Client: The target is an HTH arsR-type domain-containing protein from Bacteria candidate phyla.

Target sequence: MKCTQKSDLESISNILTIVSQPNRLQIICLLNKGELCVCKITDALDLKQNLISHHLNLLKNIGLLNTRREGKNIFYSLDKATYKIFQKNIKNIFSL

Starting antibody Fv, numbered sequentially along each chain: VH: EVQLVESGGGLVKPGGSLKLSCAASGFTLSISIMSWVRQTPEKRLEWVAMIYILYNYIYYPDSVKGRFTISRDNAKNTLYLQMSSLRSEDTAMYYCARTGNFGAFDYWGQGTLVTVSS VL: DIQMTQSPASQSASLGESVTITCLASQTISRYLAWYQQKPGKSPQLLIYAANNLADGVPSRFSGSGSGTKFSFKISSLQAEDFVSYYCQQSENYPLTFGGGTKLEIK

Co-folded model of the target and the binder:
Amino acid sequence: MKCTQKSDLESISNILTIVSQPNRLQIICLLNKGELCVCKITDALDLKQNLISHHLNLLKNIGLLNTRREGKNIFYSLDKATYKIFQKNIKNIFSL
Amino acid sequence: EVQLVESGGGLVKPGGSLKLSCAASGFTLSISIMSWVRQTPEKRLEWVAMIYILYNYIYYPDSVKGRFTISRDNAKNTLYLQMSSLRSEDTAMYYCARTGNFGAFDYWGQGTLVTVSS
Amino acid sequence: DIQMTQSPASQSASLGESVTITCLASQTISRYLAWYQQKPGKSPQLLIYAANNLADGVPSRFSGSGSGTKFSFKISSLQAEDFVSYYCQQSENYPLTFGGGTKLEIK
């Protein structure tokens, strides 16, 4: 990514907009320790499940989450490879 | 229905160039992680390029870095692999593949054969 | 680079038997391991992702296990169509790498 290219900045700007919402940040923080099912995320955030599912879909659509099925449950976890790419993009903007 | 269709393979002499295409349908290429994977005559599978357009991220293994260029045309929903300075060891069936959960390739095209021979 | 050592390279078995294929990673790959089936003249098809999760539409006679560095793939009650080639693949780190493959042959 070139920091001075407007098109490259537009992409990371859209991703940051998705990530910056406080409930989505809370979900990311919860998933740092490992995968969780939707029920555990709902309990931890004390929000309605349909709202949690909406936040999870937004994070998944930008590639930050993996899903897997175990029985009737769907488990979410952070996508390690995409997070490394995301961190690199942020580092480039802030010269870190 | 997800479909991936490769084209552009053929016979080329060492040092030559070839451009492969992968036409995608049933999903949006611009938000996907896409790769080129090749299978050698010895049946070994080798990953050779990836692109994640959403993050402006492209990666190549050392074996092809500097010789291969992955690109796409979002309007045509088509992925490309520009190959140059081709060598005999580049002879393979070339597949385009979509990355799904946990980095697994959940969809593959039928492949296009590239033969590098004098 | 992470090397994937797949064994055996070939295996003979009879219809109705069970077989197990192993992949060893040169360093931990957590659960970032996939298994593919490849029929002659066809492209690979995903069977298992995240070490033990069946892809959609894959019969339950296929299973996977393991984490870290050692992974197993099992086919129970072999059917005629199962006598083809199988590959593992790690996705923990770039470059993405595959095992050498296992050709399953009918006795």

Consultant: All structures and binding effects here are computed predictions, untested by experiment.

Client: Is the mutant with heavy-chain Tyr52 to Leu and Tyr57 to His beneficial, detrimental or neutral?

Consultant: Strongly detrimental, by prediction. These CDR-H2 tyrosines rest against the target's Thr82 and Ile85, respectively. The mutant has no reliable pose. Smaller side chains may cover that helix poorly, but neither mutation can be blamed individually.

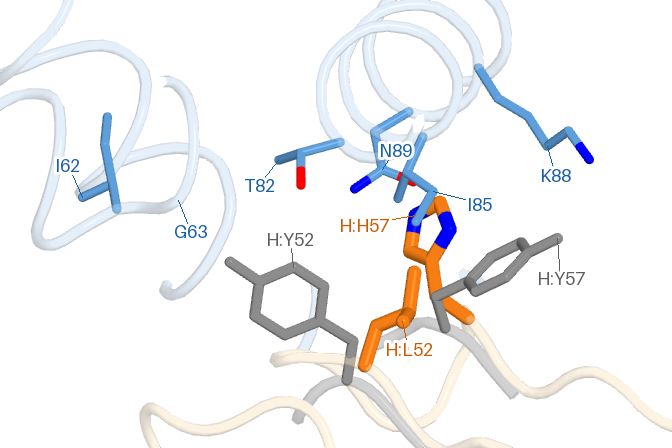
Heavy-chain Tyr52 to Leu and Tyr57 to His, overlaid on the earlier pose near target Thr82 and Ile85, with old side chains gray, new ones orange and target residues blue. These views use one predicted model apiece and draw its polar contacts as dashes; the discussion ignores those that don't recur across predictions.

Client: Does light-chain Asn53 to Ser give the target a stronger partner?

Consultant: Yes, a stronger predicted partner. In CDR-L2, Asn53 packs against the target's Arg68, whereas serine only grazes Arg68 and Arg69. Light-chain Tyr49 gains a hydrogen bond to the Arg69 backbone, so the smaller residue may let its neighbor settle against that strand. This becomes the working design.

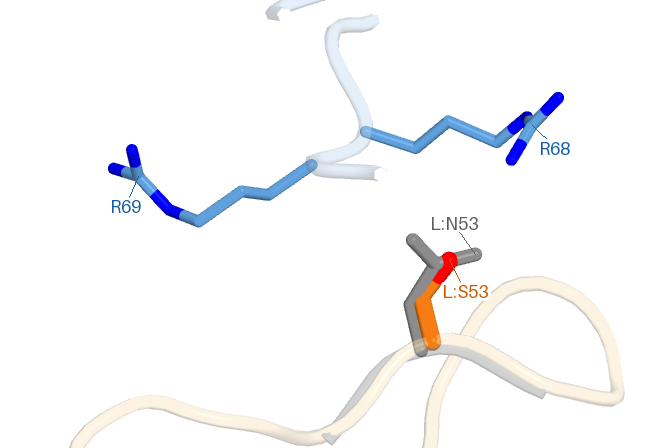
Light-chain Asn53 to Ser, beside target Arg68 and Arg69.

Client: What's the verdict on heavy-chain Tyr55 to Asn with Asn101 to Asp?

Consultant: Unfavorable, with much weaker predicted binding. Tyr55 packs against the target's Ile15, Thr82, Ile85 and Phe86 and hydrogen-bonds to the Ile62 backbone. Asparagine merely brushes target Asp8 and Ser11. In CDR-H3, Asp101 keeps the bonds to target Thr67 and forms a salt bridge with Lys60, while light-chain Tyr49 loses its hydrogen bond. Vacating the largely hydrophobic patch is the likeliest cause, though the mutations aren't separated.

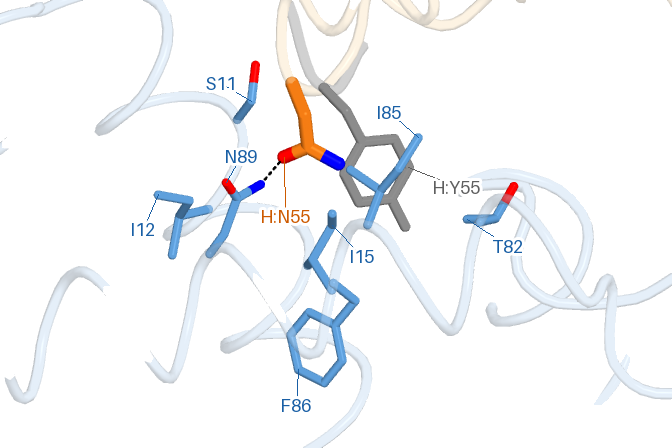
Heavy-chain Tyr55 to Asn, with target Ile15, Thr82, Ile85 and Phe86.

Client: Which label fits light-chain Tyr49 to Val?

Consultant: Detrimental, with a large predicted loss. This framework tyrosine lies against target Arg68 and bonds to the Arg69 backbone. Valine, short and lacking a hydroxyl, makes no lasting contact. The pose shifts too, and heavy-chain Leu54 loses its contacts with target Ser11 and Ile62 to Tyr55, suggesting that Tyr49 helps position the whole antibody.

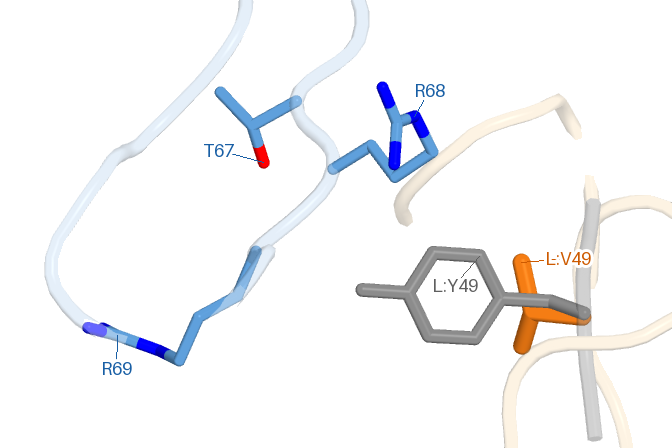
Light-chain Tyr49 to Val, near target Arg68 and Arg69.

Client: Do heavy-chain Leu54 to Phe and light-chain Ser53 to Asn make a stronger partner?

Consultant: No, a far weaker one is predicted. Leu54 nestles against target Ile15 and Ile62, its backbone bonded to Ser11. No dependable pose emerges for the mutant. Phenylalanine may be too bulky, but undoing the helpful serine clouds the interpretation.

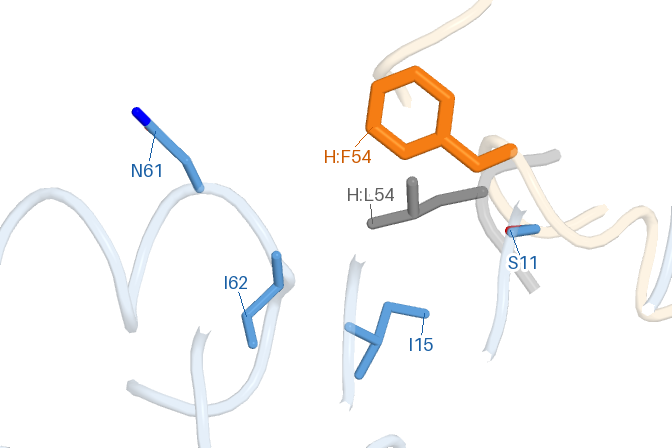
Heavy-chain Leu54 to Phe, overlaid on the earlier pose near target Ser11, Ile15 and Ile62.

Client: What's the binding verdict on heavy-chain Phe102 to Ser?

Consultant: Very unfavorable, in the predictions. This CDR-H3 phenylalanine packs against target Asn66 and bonds to it through the backbone. With serine, the antibody's placement becomes uncertain. Serine could make the same backbone bond, so the missing ring probably matters.

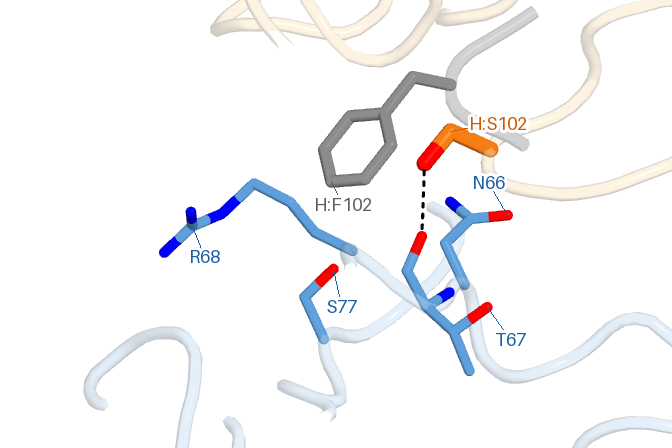
Heavy-chain Phe102 to Ser, near target Asn66 and Arg68.

Client: How would you label heavy-chain Leu54 to Ser with Phe102 to His?

Consultant: Severely detrimental to predicted binding. No convincing pose remains. Both replacements are more polar, plausibly weakening the packing on target Ile15 and Ile62 at one site and Asn66 at the other. Their separate effects are unknown.

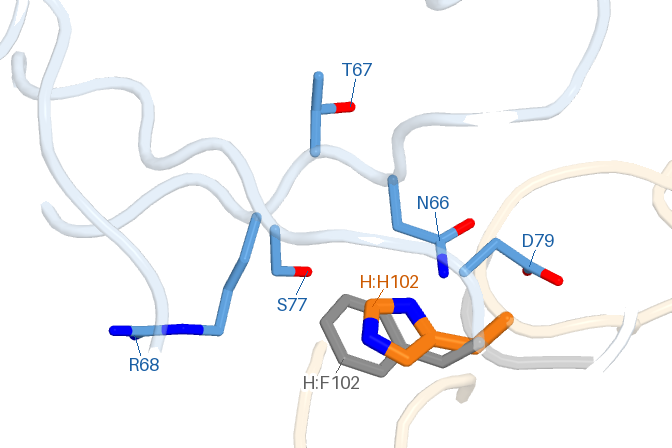
Heavy-chain Phe102 to His, near target Asn66, Arg68 and Ser77.

Client: Does the target get a stronger partner from heavy-chain Phe102 to Leu with light-chain Tyr32 to Phe?

Consultant: No, a much weaker one is expected. The mutant cannot be placed reliably. Leucine is hydrophobic but lacks the flat face Phe102 offers target Asn66. Tyr32, in CDR-L1, only skims target Asn66, Leu78 and Lys80, though losing its hydroxyl could also contribute.

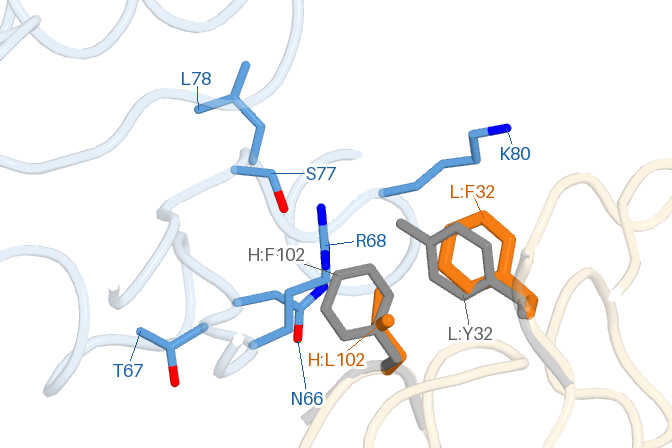
Heavy-chain Phe102 to Leu and light-chain Tyr32 to Phe, overlaid on the earlier pose near target Asn66, Leu78 and Lys80.

Client: And the verdict on heavy-chain Ile33 to His with light-chain Asp56 to Tyr?

Consultant: Unfavorable, with far weaker computed binding. Ile33 in CDR-H1 hardly reaches target Thr82, and Asp56 in CDR-L2 has no persistent contact, yet the mutant lacks a trustworthy pose. The contacts don't explain this.

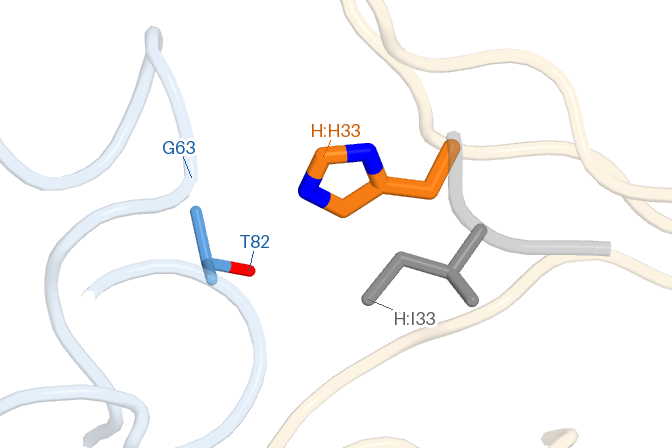
Heavy-chain Ile33 to His, near target Gly63 and Thr82.

Client: Is heavy-chain Asn101 to Gln with light-chain Asn93 to Tyr beneficial, detrimental or neutral?

Consultant: Highly detrimental, as modeled. Asn101 hydrogen-bonds to target Lys60 and to both the side chain and backbone of Thr67. Asn93, in CDR-L3, bonds to target Lys84. The mutant's pose is unresolved. Glutamine's extra length might misalign the network, or tyrosine might fit poorly.

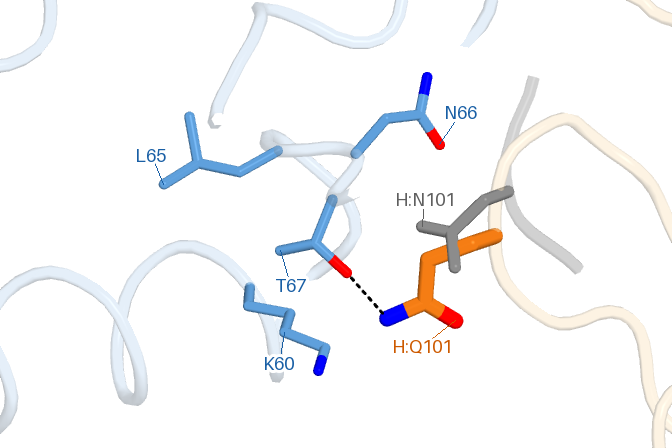
Heavy-chain Asn101 to Gln, near target Lys60 and Thr67.

Client: Would heavy-chain Tyr52 to Ser make a stronger partner?

Consultant: No, a far weaker predicted one. Tyr52's packing on target Thr82 gives way to an uncertain pose. As the earlier mutant with leucine here also fares badly, this position seems to need the broad ring.

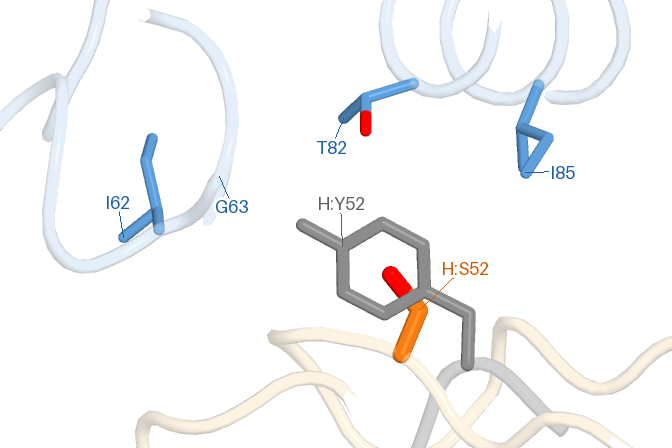
Heavy-chain Tyr52 to Ser, near target Thr82 and Ile85.

Client: What's the verdict on heavy-chain Phe102 to Tyr?

Consultant: Indifferent, with no real predicted change. Tyrosine preserves both interactions with target Asn66, adds packing on Thr67 and Arg68, and hydrogen-bonds to Ser77. Light-chain Ala50 also meets Arg68. The new bond may only repay the cost of taking a hydroxyl out of water. The working design keeps phenylalanine.

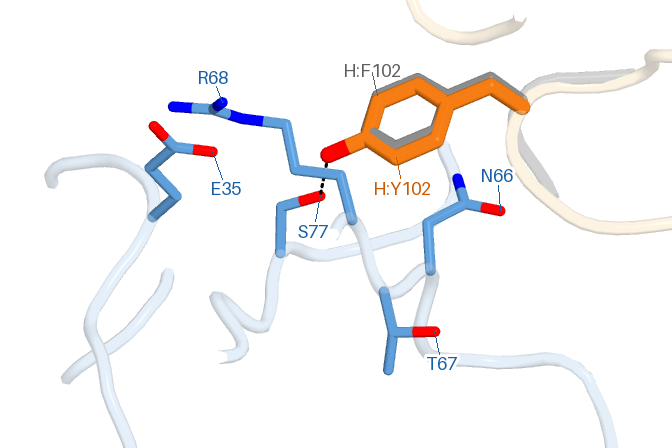
Heavy-chain Phe102 to Tyr, with target Asn66, Thr67, Arg68 and Ser77.

Client: What label goes on heavy-chain Phe102 to Leu with light-chain Ser53 to Gly?

Consultant: Detrimental, by a wide predicted margin. No credible pose is found. Both mutants carrying Leu102 fare badly, again suggesting that target Asn66 favors a ring. Glycine could also loosen the loop beside target Arg68 and Arg69.

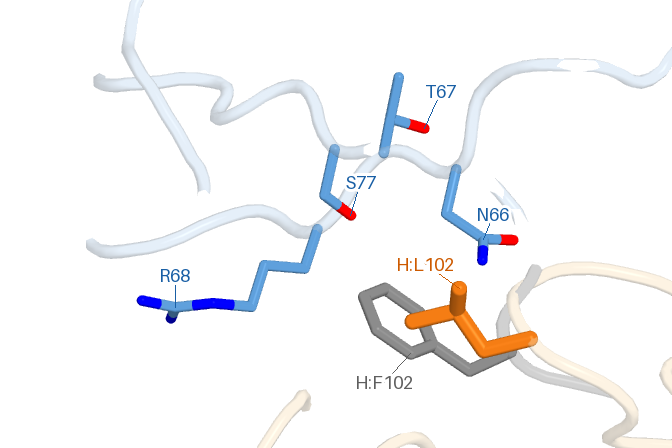
Heavy-chain Phe102 to Leu, overlaid on the earlier pose near target Asn66 and Arg68.

Client: Do heavy-chain Asn101 to Ser and light-chain Ser53 to Asn give a stronger partner?

Consultant: No, a weaker one by prediction. Ser101 retains the bond to the target's Thr67 backbone but loses those to Lys60 and the Thr67 side chain. Asn53 packs on target Arg68 again, while light-chain Arg31 stops doing so. Both the thinner network and the reversion may contribute.

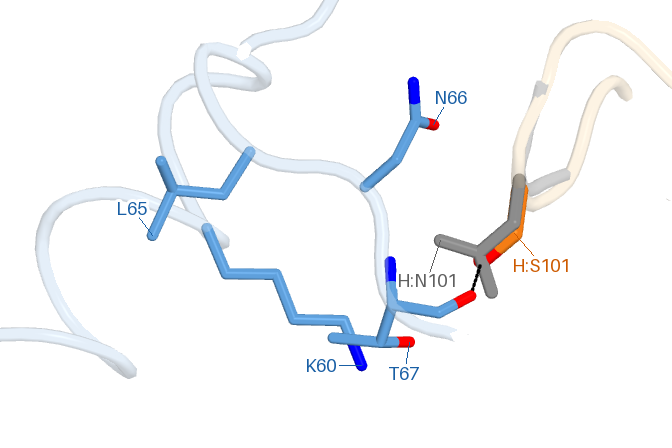
Heavy-chain Asn101 to Ser, near target Lys60 and Thr67.

Client: What's the verdict on heavy-chain Tyr57 to Glu with Phe102 to Tyr?

Consultant: Favorable, with stronger predicted binding. Glu57 keeps the packing on target Ile85 and adds a salt bridge to Lys88. Tyr102 again holds target Asn66 and Arg68 and bonds to Ser77. Heavy-chain Tyr52 moves from Thr82 to Ile85, light-chain Ala50 meets Arg68, and light-chain Ser53 bonds to the Arg69 backbone. Since Tyr102 alone is neutral, the glutamate probably supplies the gain, though the two may cooperate. Both join the working design.

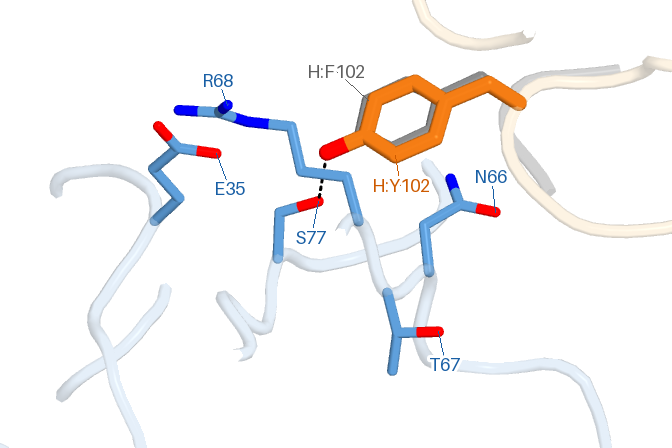
Heavy-chain Phe102 to Tyr, with target Asn66, Arg68 and Ser77.

Client: Which design is best overall?

Consultant: That one, combining light-chain Ser53 with heavy-chain Glu57 and Tyr102. Its interface is confidently modeled, and its predicted binding far exceeds the starting design's.

Final sequence: VH: EVQLVESGGGLVKPGGSLKLSCAASGFTLSISIMSWVRQTPEKRLEWVAMIYILYNEIYYPDSVKGRFTISRDNAKNTLYLQMSSLRSEDTAMYYCARTGNYGAFDYWGQGTLVTVSS VL: DIQMTQSPASQSASLGESVTITCLASQTISRYLAWYQQKPGKSPQLLIYAANSLADGVPSRFSGSGSGTKFSFKISSLQAEDFVSYYCQQSENYPLTFGGGTKLEIK

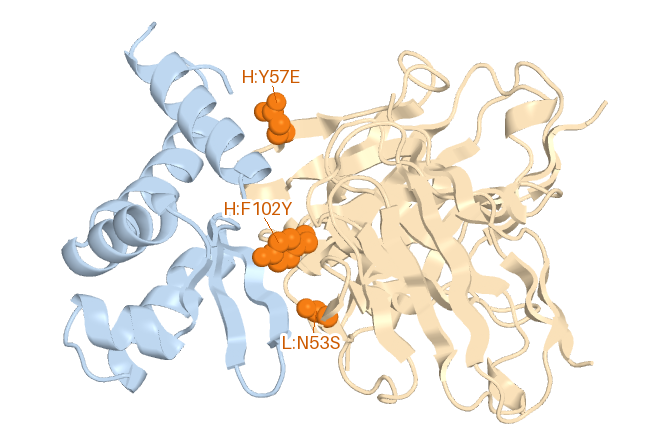
The final complex, with the target pale blue, the antibody pale orange and side chains that differ from the start as orange spheres.

Client: What does this target want from a binder?

Consultant: On its helices, the predictions favor hydrophobic coverage of Ile15, Ile62, Thr82, Ile85 and Phe86 by heavy-chain Tyr52, Leu54 and Tyr55, with an acid at heavy-chain 57 facing Lys88. Around its strands, they favor heavy-chain Asn101 linking Lys60 and Thr67, phenylalanine or tyrosine at heavy-chain 102 against Asn66, and light-chain Tyr49 with a small Ser53 along Arg68 and Arg69.

They argue against removing the rings at heavy-chain 52 and 102 or light-chain 49. Replacing heavy-chain Leu54, Tyr55 or Asn101 also looks risky, although that evidence comes only from paired mutations.